# Design review: a minibinder for a Setaria reverse transcriptase zinc-binding domain-containing protein

Target sequence: MAIHCYNCVLCNGAVEESMFHLFFTCQFSEVCWEYLGIVWNTTAQPTDMVIEAKQNFGSSAFREIMITGCWGIWCHRNAIIFDSAGISLVTWKATFREELSNTIIRAKPSLKAFLNPWLCNLN

Starting binder: MKVEVTNKNGDRAIIEIDEENPSNVTILSENALPAMAMALGDGLFMLMRRIEFDGYIDMLLIEIDPETREAEVILEGDGDLEATVL

A model of the two together, with the target as the first chain:
């Protein structure tokens, strides 16, 4: 897919889009991560940022939750750009829940045992 | 640059990174489930796959050193993914 260079559609266009901005420093994305209980130290180098967040989250499910969060942000960004959608945290939450539920269906028993109650307790 | 991503079950994807413009990442896999690859900056790349047969959605975060051309897996999970610069 050919993607033109954009200002970020999720933060009202004041910042040129980079993948780092889109996923980690954008105002919209910060709200998404806060909802999931993930805190990013965005002043660190990207590799160190991820390692620190994994350690601080303290669960073997961090990878799956992070992946699904990022996927939801990407899908929402694309819906705004290509399908004329509006910015909506509710829509991102719905995408996140759907994708994580699919992950849970296929997950090993130990991961299911963590993720099922975790997802049920998300507001 | 081409990076091969595999798991122990023989699932395979190849990504191509434009060395002159590393933010450009393309998936070249054949007969593979849909996959995504994204550059996150500073040599960090995120690859996502839906793997129907393994029962997981897998992700690999890799750091690629442009000078040594070596890949290092930064985030591991149950998918047992490996990355190798070709």
């Amino acid at each position: 897919m050919a993607i033109h260079c954009y200002n970020c559609v999720l933060c009202n266009g004041a910042v040129e889009e980079s993948m780092f901005h889109l996923f980690f420093t954008c105002q919209f994305s910060e709200v998404c991560w806060e909802y999931l209980g993930i805190v990013w130290n965005t002043t660190a180098q990207p590799t160190d940022m991820v390692i620190e967040a994994k350690q601080n989250f303290g669960s073997s499910a961090f990878r799956e939750i992070m992946i699904t969060g990022c996927w939801g942000i990407w899908c929402h960004r694309n819906a705004i750009i290509f399908d004329s959608a509006g910015i909506s945290l509710v829509t991102w939450k719905a995408t996140f829940r759907e994708e994580l539920s699919n992950t849970i269906i296929r997950a090993k028993p130990s991961l299911k045992a963590f993720l099922n109650p975790w997802l049920c307790n998300l507001n | 640059m081409k990076v091969e991503v595999t798991n122990k079950n023989g699932d395979r994807a190849i990504i191509e990174i434009d060395e002159e413009n590393p933010s450009n990442v393309t998936i070249l896999s054949e007969n593979a489930l849909p996959a995504m690859a994204m550059a996150l900056g500073d040599g960090l790349f995120m690859l996502m796959r839906r793997i129907e047969f393994d029962g997981y959605i897998d992700m690999l975060l890799i750091e690629i050193d442009p000078e040594t051309r070596e890949a290092e897996v930064i985030l591991e999970g149950d998918g047992d993914l490996e990355a190798t610069v070709l």

All structures and effects described here are computed predictions, and real binding may differ.

## The binder's sheet, strands 4 to 6

The first candidate puts serine in place of the binder's Ala39, phenylalanine in place of Ile51 and lysine in place of Met59. Its predicted affinity is severely compromised, and it cannot be placed reliably. Ala39 and Ile51 only graze the target, whereas Met59 lies against target Ile67 and makes a backbone hydrogen bond to target Arg63. Lysine may be repelled by that arginine, though the mutations are not separated.

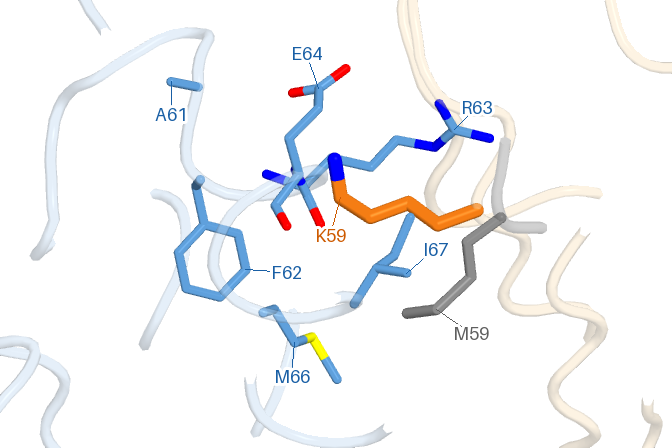
Lysine in place of Met59 on the baseline pose, near target Arg63 and Ile67, with the old side chain gray, the new one orange and target residues blue. Here and below, any dashes link polar atoms that lie close in one sampled model; the discussion ignores those that don't recur across predictions.

Arginine in place of the binder's Asp58, alone, is predicted to be highly unfavorable for binding and leaves the pose uncertain. Asp58, on strand 6, forms a salt bridge with target Arg63. Reversing the charge probably turns that attraction into repulsion.

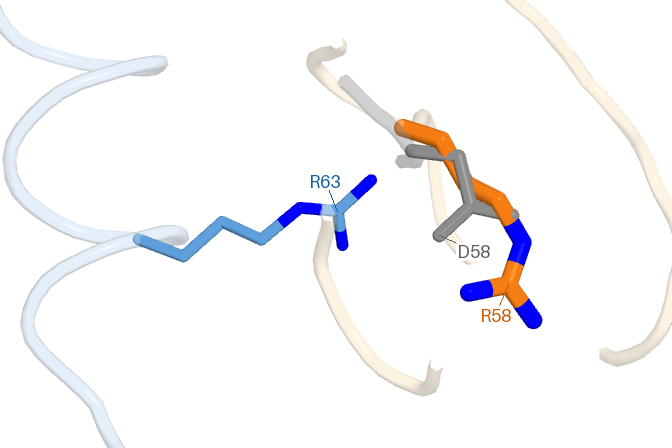
Arginine in place of Asp58 on the baseline pose, beside target Arg63.

With leucine in place of Ala39, asparagine in place of Leu40 and histidine in place of Tyr56, the binder is expected to fall far short of the baseline. No dependable pose emerges. Of the three, only Leu40 has substantial contacts, with target Phe23 and Phe24, and a polar amide plausibly suits those rings poorly.

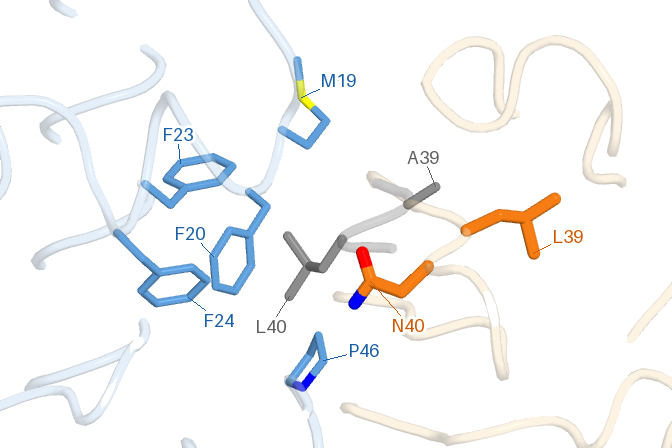
Asparagine in place of Leu40 and leucine in place of Ala39 on the baseline pose, near target Met19, Phe23 and Phe24.

Under aspartate in place of Glu52, valine in place of Ile57 and alanine in place of Leu61, predicted affinity goes down, and the placement is unresolved. Each mutation shortens a side chain. Leu61 has the most to lose, since alanine is unlikely to reach its partners, target Val50 and Met66.

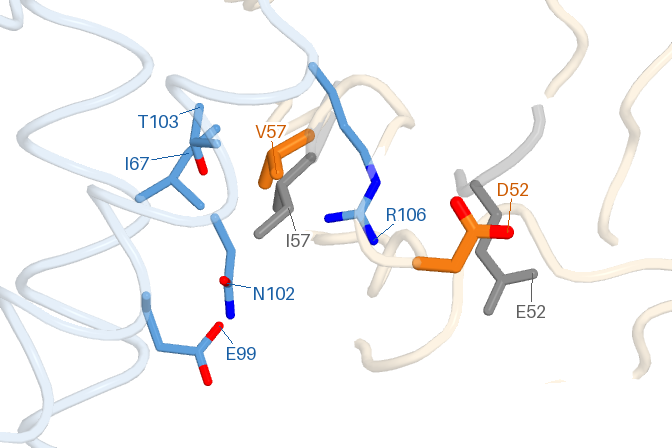
Valine in place of Ile57 and aspartate in place of Glu52 on the baseline pose, near target Ile67, Glu99 and Thr103.

Following phenylalanine in place of Met46, tyrosine in place of Glu52 and glutamine in place of Gly55, the modelled complex is much less stable, with no trustworthy pose. The binder's Met46 fits against target Phe23 and Cys70, where a rigid ring may be awkward. Losing a flexible loop glycine could also matter.

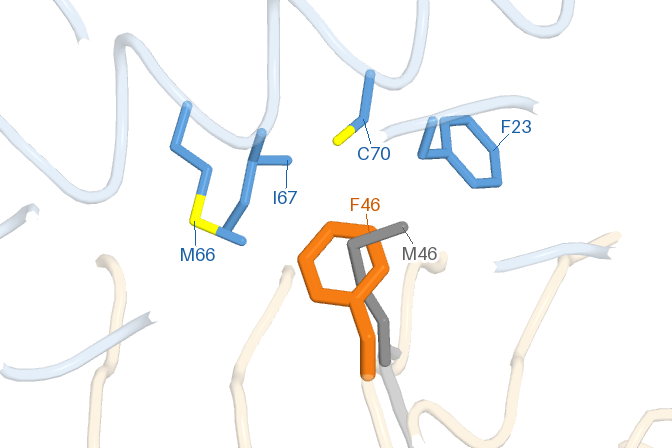
Phenylalanine in place of Met46, near target Phe23 and Cys70.

Tyrosine in place of Leu44, glutamine in place of Glu63 and valine in place of Glu76 are together predicted to be strongly affinity-reducing. In the baseline, the binder's Leu44 rests on target Pro46 and its Glu63 on target Thr47. The candidate's pose is too uncertain to show what becomes of either contact.

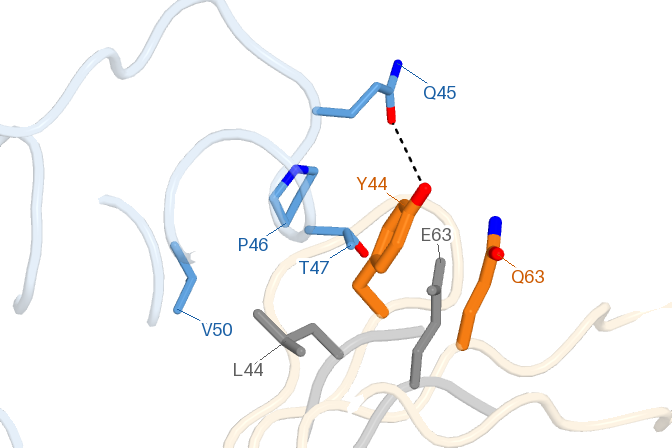
Tyrosine in place of Leu44 and glutamine in place of Glu63, near target Pro46 and Thr47.

## Strand 6 and its neighbors along the target helices

For tyrosine in place of the binder's Leu60, predicted affinity is greatly improved, and this candidate becomes the baseline. Leucine only brushes target Arg63, and tyrosine holds no lasting contact, so direct interactions do not explain the gain. Elsewhere, binder Leu75 gains a backbone hydrogen bond to target Arg63 while binder Leu61 leaves target Val50. The ring may act indirectly, by adjusting how the sheet sits.

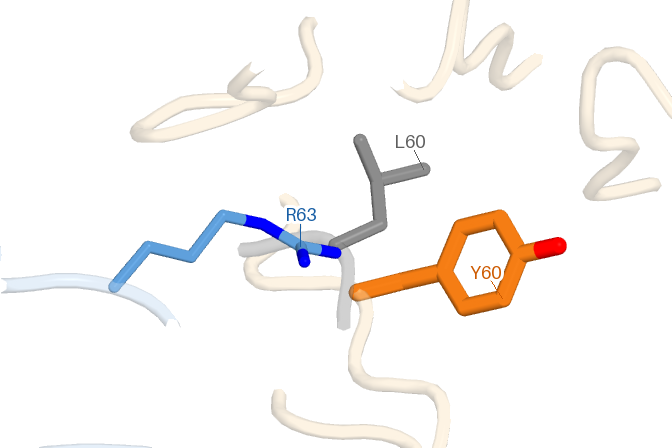
Tyrosine in place of Leu60, near target Arg63.

The combination of asparagine in place of Asp54, histidine in place of Tyr56 and leucine in place of Glu63 is computed to be very unfavorable for binding. Asn54 keeps the contacts with target Arg106, but without a complementary charge, and His56 gives up the tyrosine's contact with that arginine. Leu63 cannot hydrogen-bond to target Thr47 as the glutamate does. Binder Leu75 also loses target Lys54 and Phe62, so the cost may be spread widely.

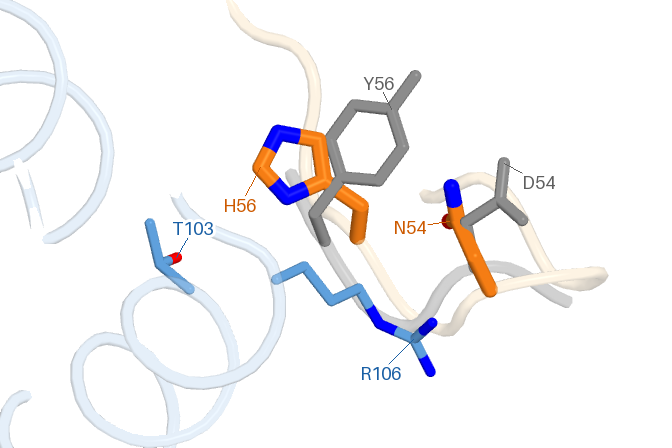
Asparagine in place of Asp54 and histidine in place of Tyr56, near target Thr103 and Arg106.

With glutamate in place of Met59 as its only mutation, the binder is predicted to underperform the baseline badly and has no settled pose. The methionine touches target Met66 and Ile67. In this arrangement, a carboxylate would probably be stranded against nonpolar surface.

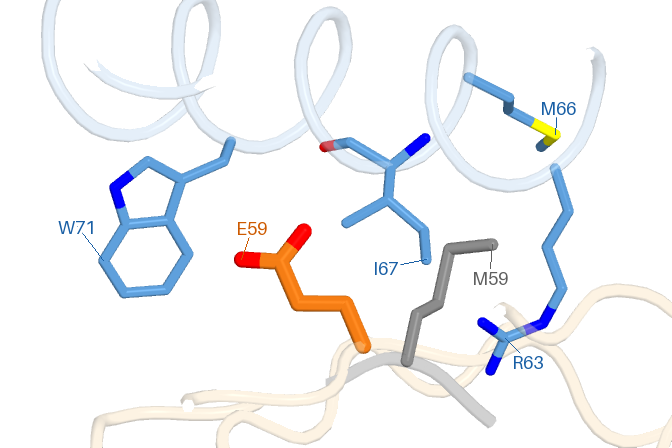
Glutamate in place of Met59 on the baseline pose, near target Arg63, Met66 and Ile67.

Under leucine in place of Met36, phenylalanine in place of Leu40 and serine in place of Met59, expected affinity drops sharply and the pose shifts. Leu36 keeps target Trp71 and Trp74, and Phe40 adds target Phe20 and Pro46 to the leucine's contacts. Ser59 hydrogen-bonds to target Glu64 but abandons target Met66 and Ile67, while binder Asp42 and Leu44 leave target Pro46. The new contacts apparently fail to repay those losses.

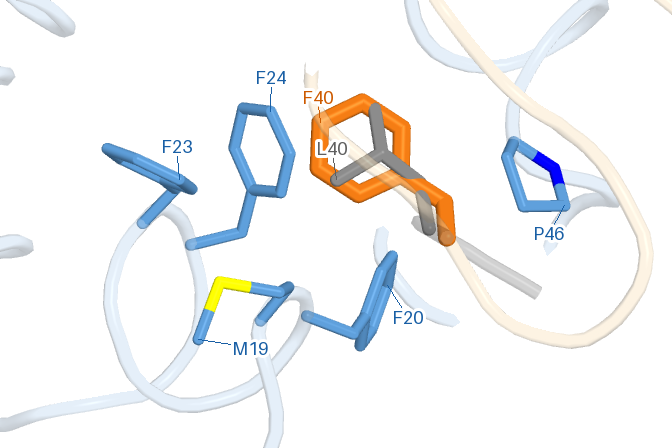
Phenylalanine in place of Leu40, among target Met19, Phe20, Phe24 and Pro46.

Following glutamine in place of Asp42, threonine in place of Asp54 and phenylalanine in place of Ile57, the predicted complex is far less stable. Gln42 stays on target Pro46, but Thr54 loses the backbone hydrogen bond to target Arg106. Phe57 retains target Ile67 and Trp71 and extends to Glu99, perhaps crowding binder Met48, which loses that tryptophan. Binder Leu75's hydrogen bond to target Arg63 also disappears.

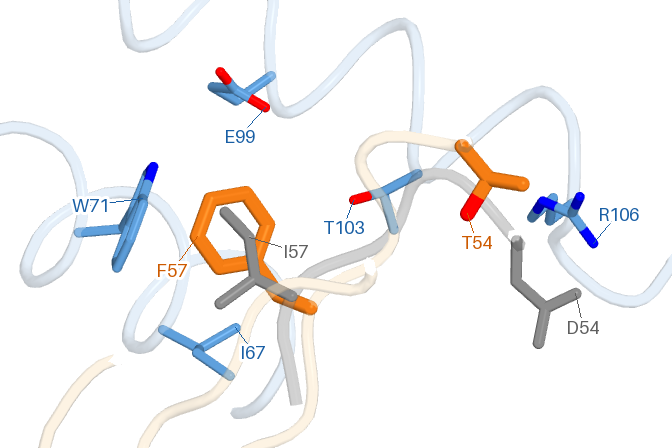
Phenylalanine in place of Ile57 and threonine in place of Asp54, near target Ile67, Trp71, Glu99 and Arg106.

## The interface rim and the loop around Leu75

Alanine in place of Pro34, tyrosine in place of Phe45 and glutamine in place of Glu76 are jointly predicted to be affinity-enhancing, and all three enter the baseline. The contacts offer no explanation: before and after, position 34 skims target Trp71, position 76 skims target Arg63, and position 45 has no regular partner. Removing a proline might make strand 4 more regular, but no mutation is tested alone.

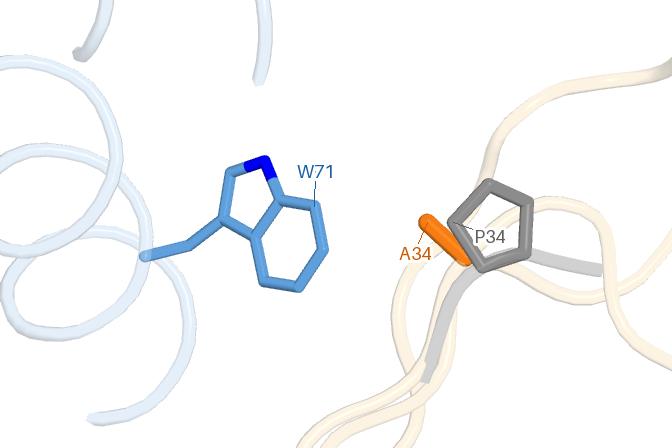
Alanine in place of Pro34, near target Trp71.

For phenylalanine in place of Ala34, asparagine in place of Glu63 and lysine in place of Leu75, predicted affinity is compromised, and the binder docks differently. Leu75 sits among target Val50, Lys54, Phe62 and Arg63, whereas Lys75 lands by target Ile67 and Trp71, forming a salt bridge with Glu99. Asn63 trades target Thr47 for target Arg63, and Phe34 finds no partner. The leucine may therefore help anchor the baseline pose.

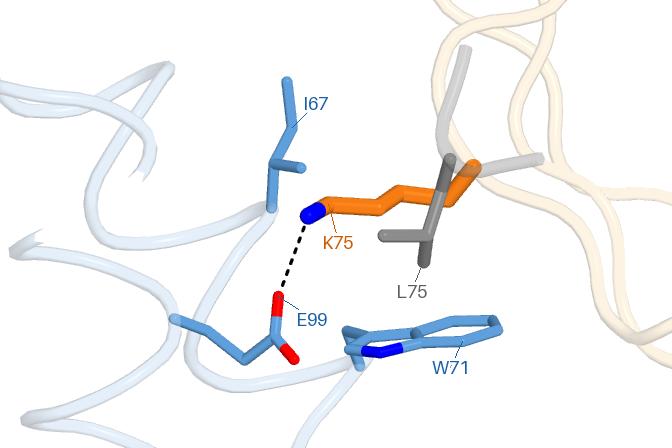
Lysine in place of Leu75, with the old binder laid onto the new pose, near target Ile67, Trp71 and Glu99.

Glutamate in place of Met59, glutamate in place of Gln76 and proline in place of Gly77 have a strongly unfavorable predicted effect. The pose shifts, and none of the new residues engages the target consistently. Position 59 loses target Arg63 and Ile67, while binder Leu40, Met46 and Met48 lose target Met19, Phe23 and Cys70, respectively. Nonpolar contact seems to be surrendered without compensation.

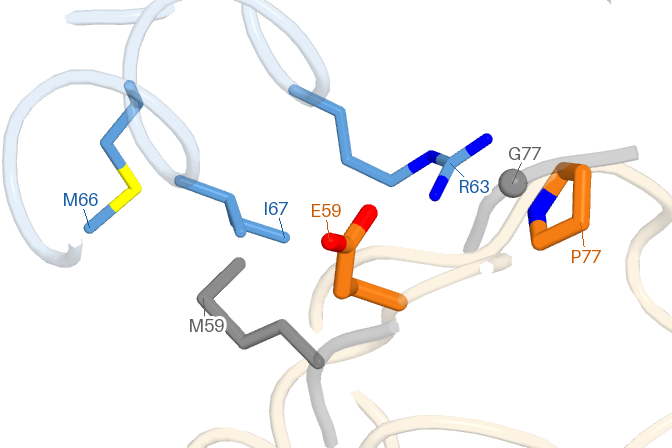
Glutamate in place of Met59 and proline in place of Gly77, near target Arg63, Met66 and Ile67.

With glutamate in place of Met59, arginine in place of Glu63 and proline in place of Gly77, the binder is predicted to outbind the baseline, and all three are carried forward. In a shifted pose, Glu59 keeps its backbone bond to target Arg63 and its contact with Ile67, reaches Glu64 and hydrogen-bonds to Thr103. Binder Arg63 preserves the bond to target Thr47, and Pro77 stays peripheral. Binder Leu44, Met46 and Met48 lose contacts, while Ser23, Ala34 and Met36 gain target Trp74, Trp71 and Phe23, respectively.

This candidate differs from the previous one only at positions 63 and 76. Those residues probably influence whether the binder adopts a pose that gives Glu59 a polar partner.

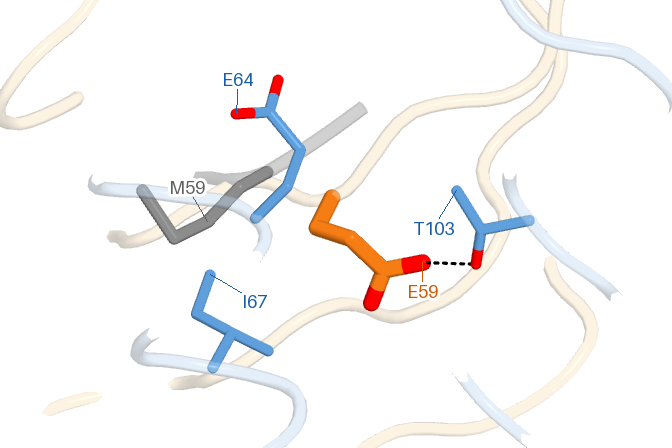
Glutamate in place of Met59, with the old binder laid onto the new pose, near target Glu64, Ile67 and Thr103.

## Strands 4 and 5 around target Pro46 and Thr47

Under phenylalanine in place of Tyr45, methionine in place of Arg50 and aspartate in place of Glu52, modelled affinity falls. In the baseline's new pose, Tyr45 hydrogen-bonds to target Thr47; phenylalanine keeps the packing but lacks the hydroxyl. Met50 forfeits a salt bridge to target Glu99, and the shorter Asp52 loses one to target Arg106. The bridge from binder Asp58 to target Arg63 also goes. Any of these polar losses could contribute.

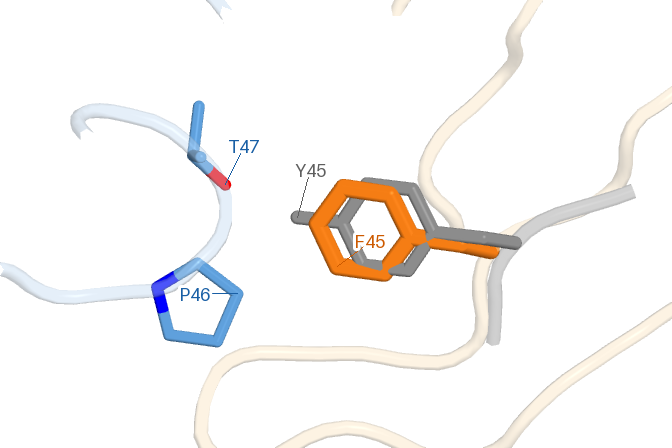
Phenylalanine in place of Tyr45, beside target Pro46 and Thr47.

Following tryptophan in place of Leu40, glutamine in place of Asp42 and histidine in place of Asp58, the complex is expected to be less stable. Trp40 reaches target Met49 and Val50 but leaves Met19. Gln42 loses the aspartate's hold on target Pro46 and Thr47, and His58 exchanges the salt bridge to target Arg63 for contact with Lys108. The larger ring apparently cannot offset losing both acids.

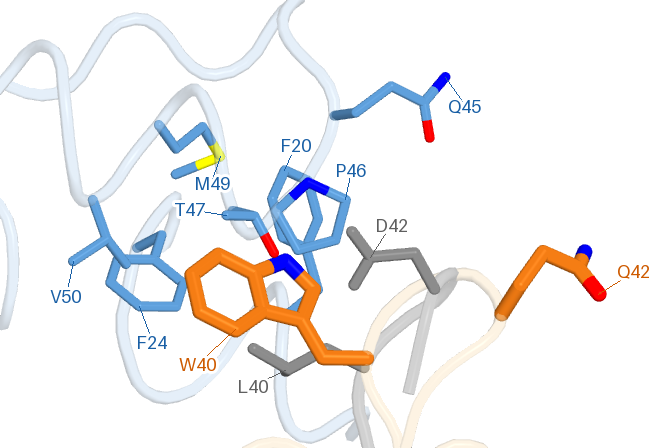
Tryptophan in place of Leu40 and glutamine in place of Asp42, near target Phe20, Phe24, Pro46 and Thr47.

Glutamine in place of Met36, phenylalanine in place of Leu40 and tyrosine in place of Leu47 are predicted to be heavily affinity-reducing, and the pose becomes unreliable. All three disturb nonpolar contacts: Met36 with target Phe23, Trp71 and Trp74, Leu40 with target Met19, Phe20, Phe24 and Pro46, and Leu47 with target Ile67 and Cys70. Added polarity, added bulk or both may be responsible.

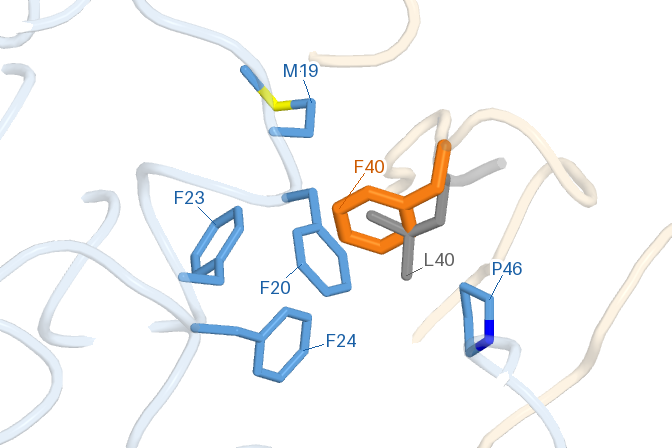
Phenylalanine in place of Leu40 on the baseline pose, near target Met19, Phe20, Phe24 and Pro46.

## What the target asks of a binder

The best design carries Ala34, Tyr45, Glu59, Tyr60, Arg63, Gln76 and Pro77. It is predicted to bind far better than the starting binder, through a confidently modelled interface.

Final binder: MKVEVTNKNGDRAIIEIDEENPSNVTILSENALAAMAMALGDGLYMLMRRIEFDGYIDEYLIRIDPETREAEVILQPDGDLEATVL

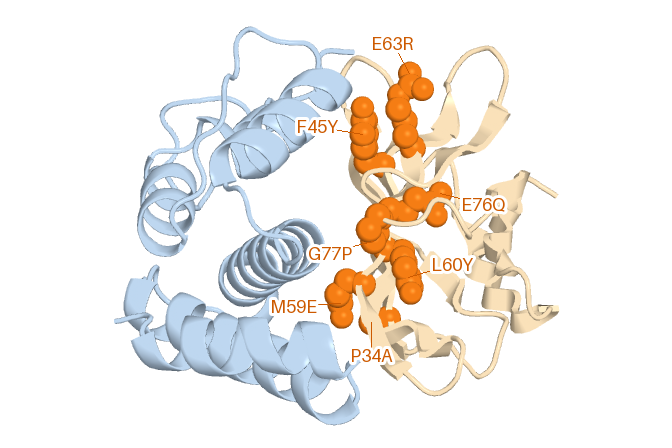
The whole final complex, with the target pale blue, the binder pale orange and side chains that differ from the start as orange spheres.

The predictions favor nonpolar, nonaromatic side chains over the target's Met19, Phe20, Phe23, Phe24, Ile67, Cys70, Trp71 and Trp74, supplied by binder Met36, Met38, Leu40 and Leu47. Binder Leu75 covers a second patch around target Val50 and Phe62. Every candidate with a polar or aromatic residue at position 40 fares worse, although always alongside other mutations.

Around that core, they favor matched polar partners: binder Asp58 for target Arg63, Arg49 and Arg50 for target Glu99, Glu52 for target Arg106, and Asp42, Tyr45 and Arg63 for target Thr47. Single mutations support tyrosine at binder position 60 and warn against a positive charge at 58. Position 59 depends on context: methionine suits the earlier pose, while glutamate is favored only with binder Arg63 and Pro77, in a pose where it reaches target Thr103. The predictions discourage giving up salt bridges or hydrogen bonds for extra bulk, and any shift in pose calls for checking the contacts afresh.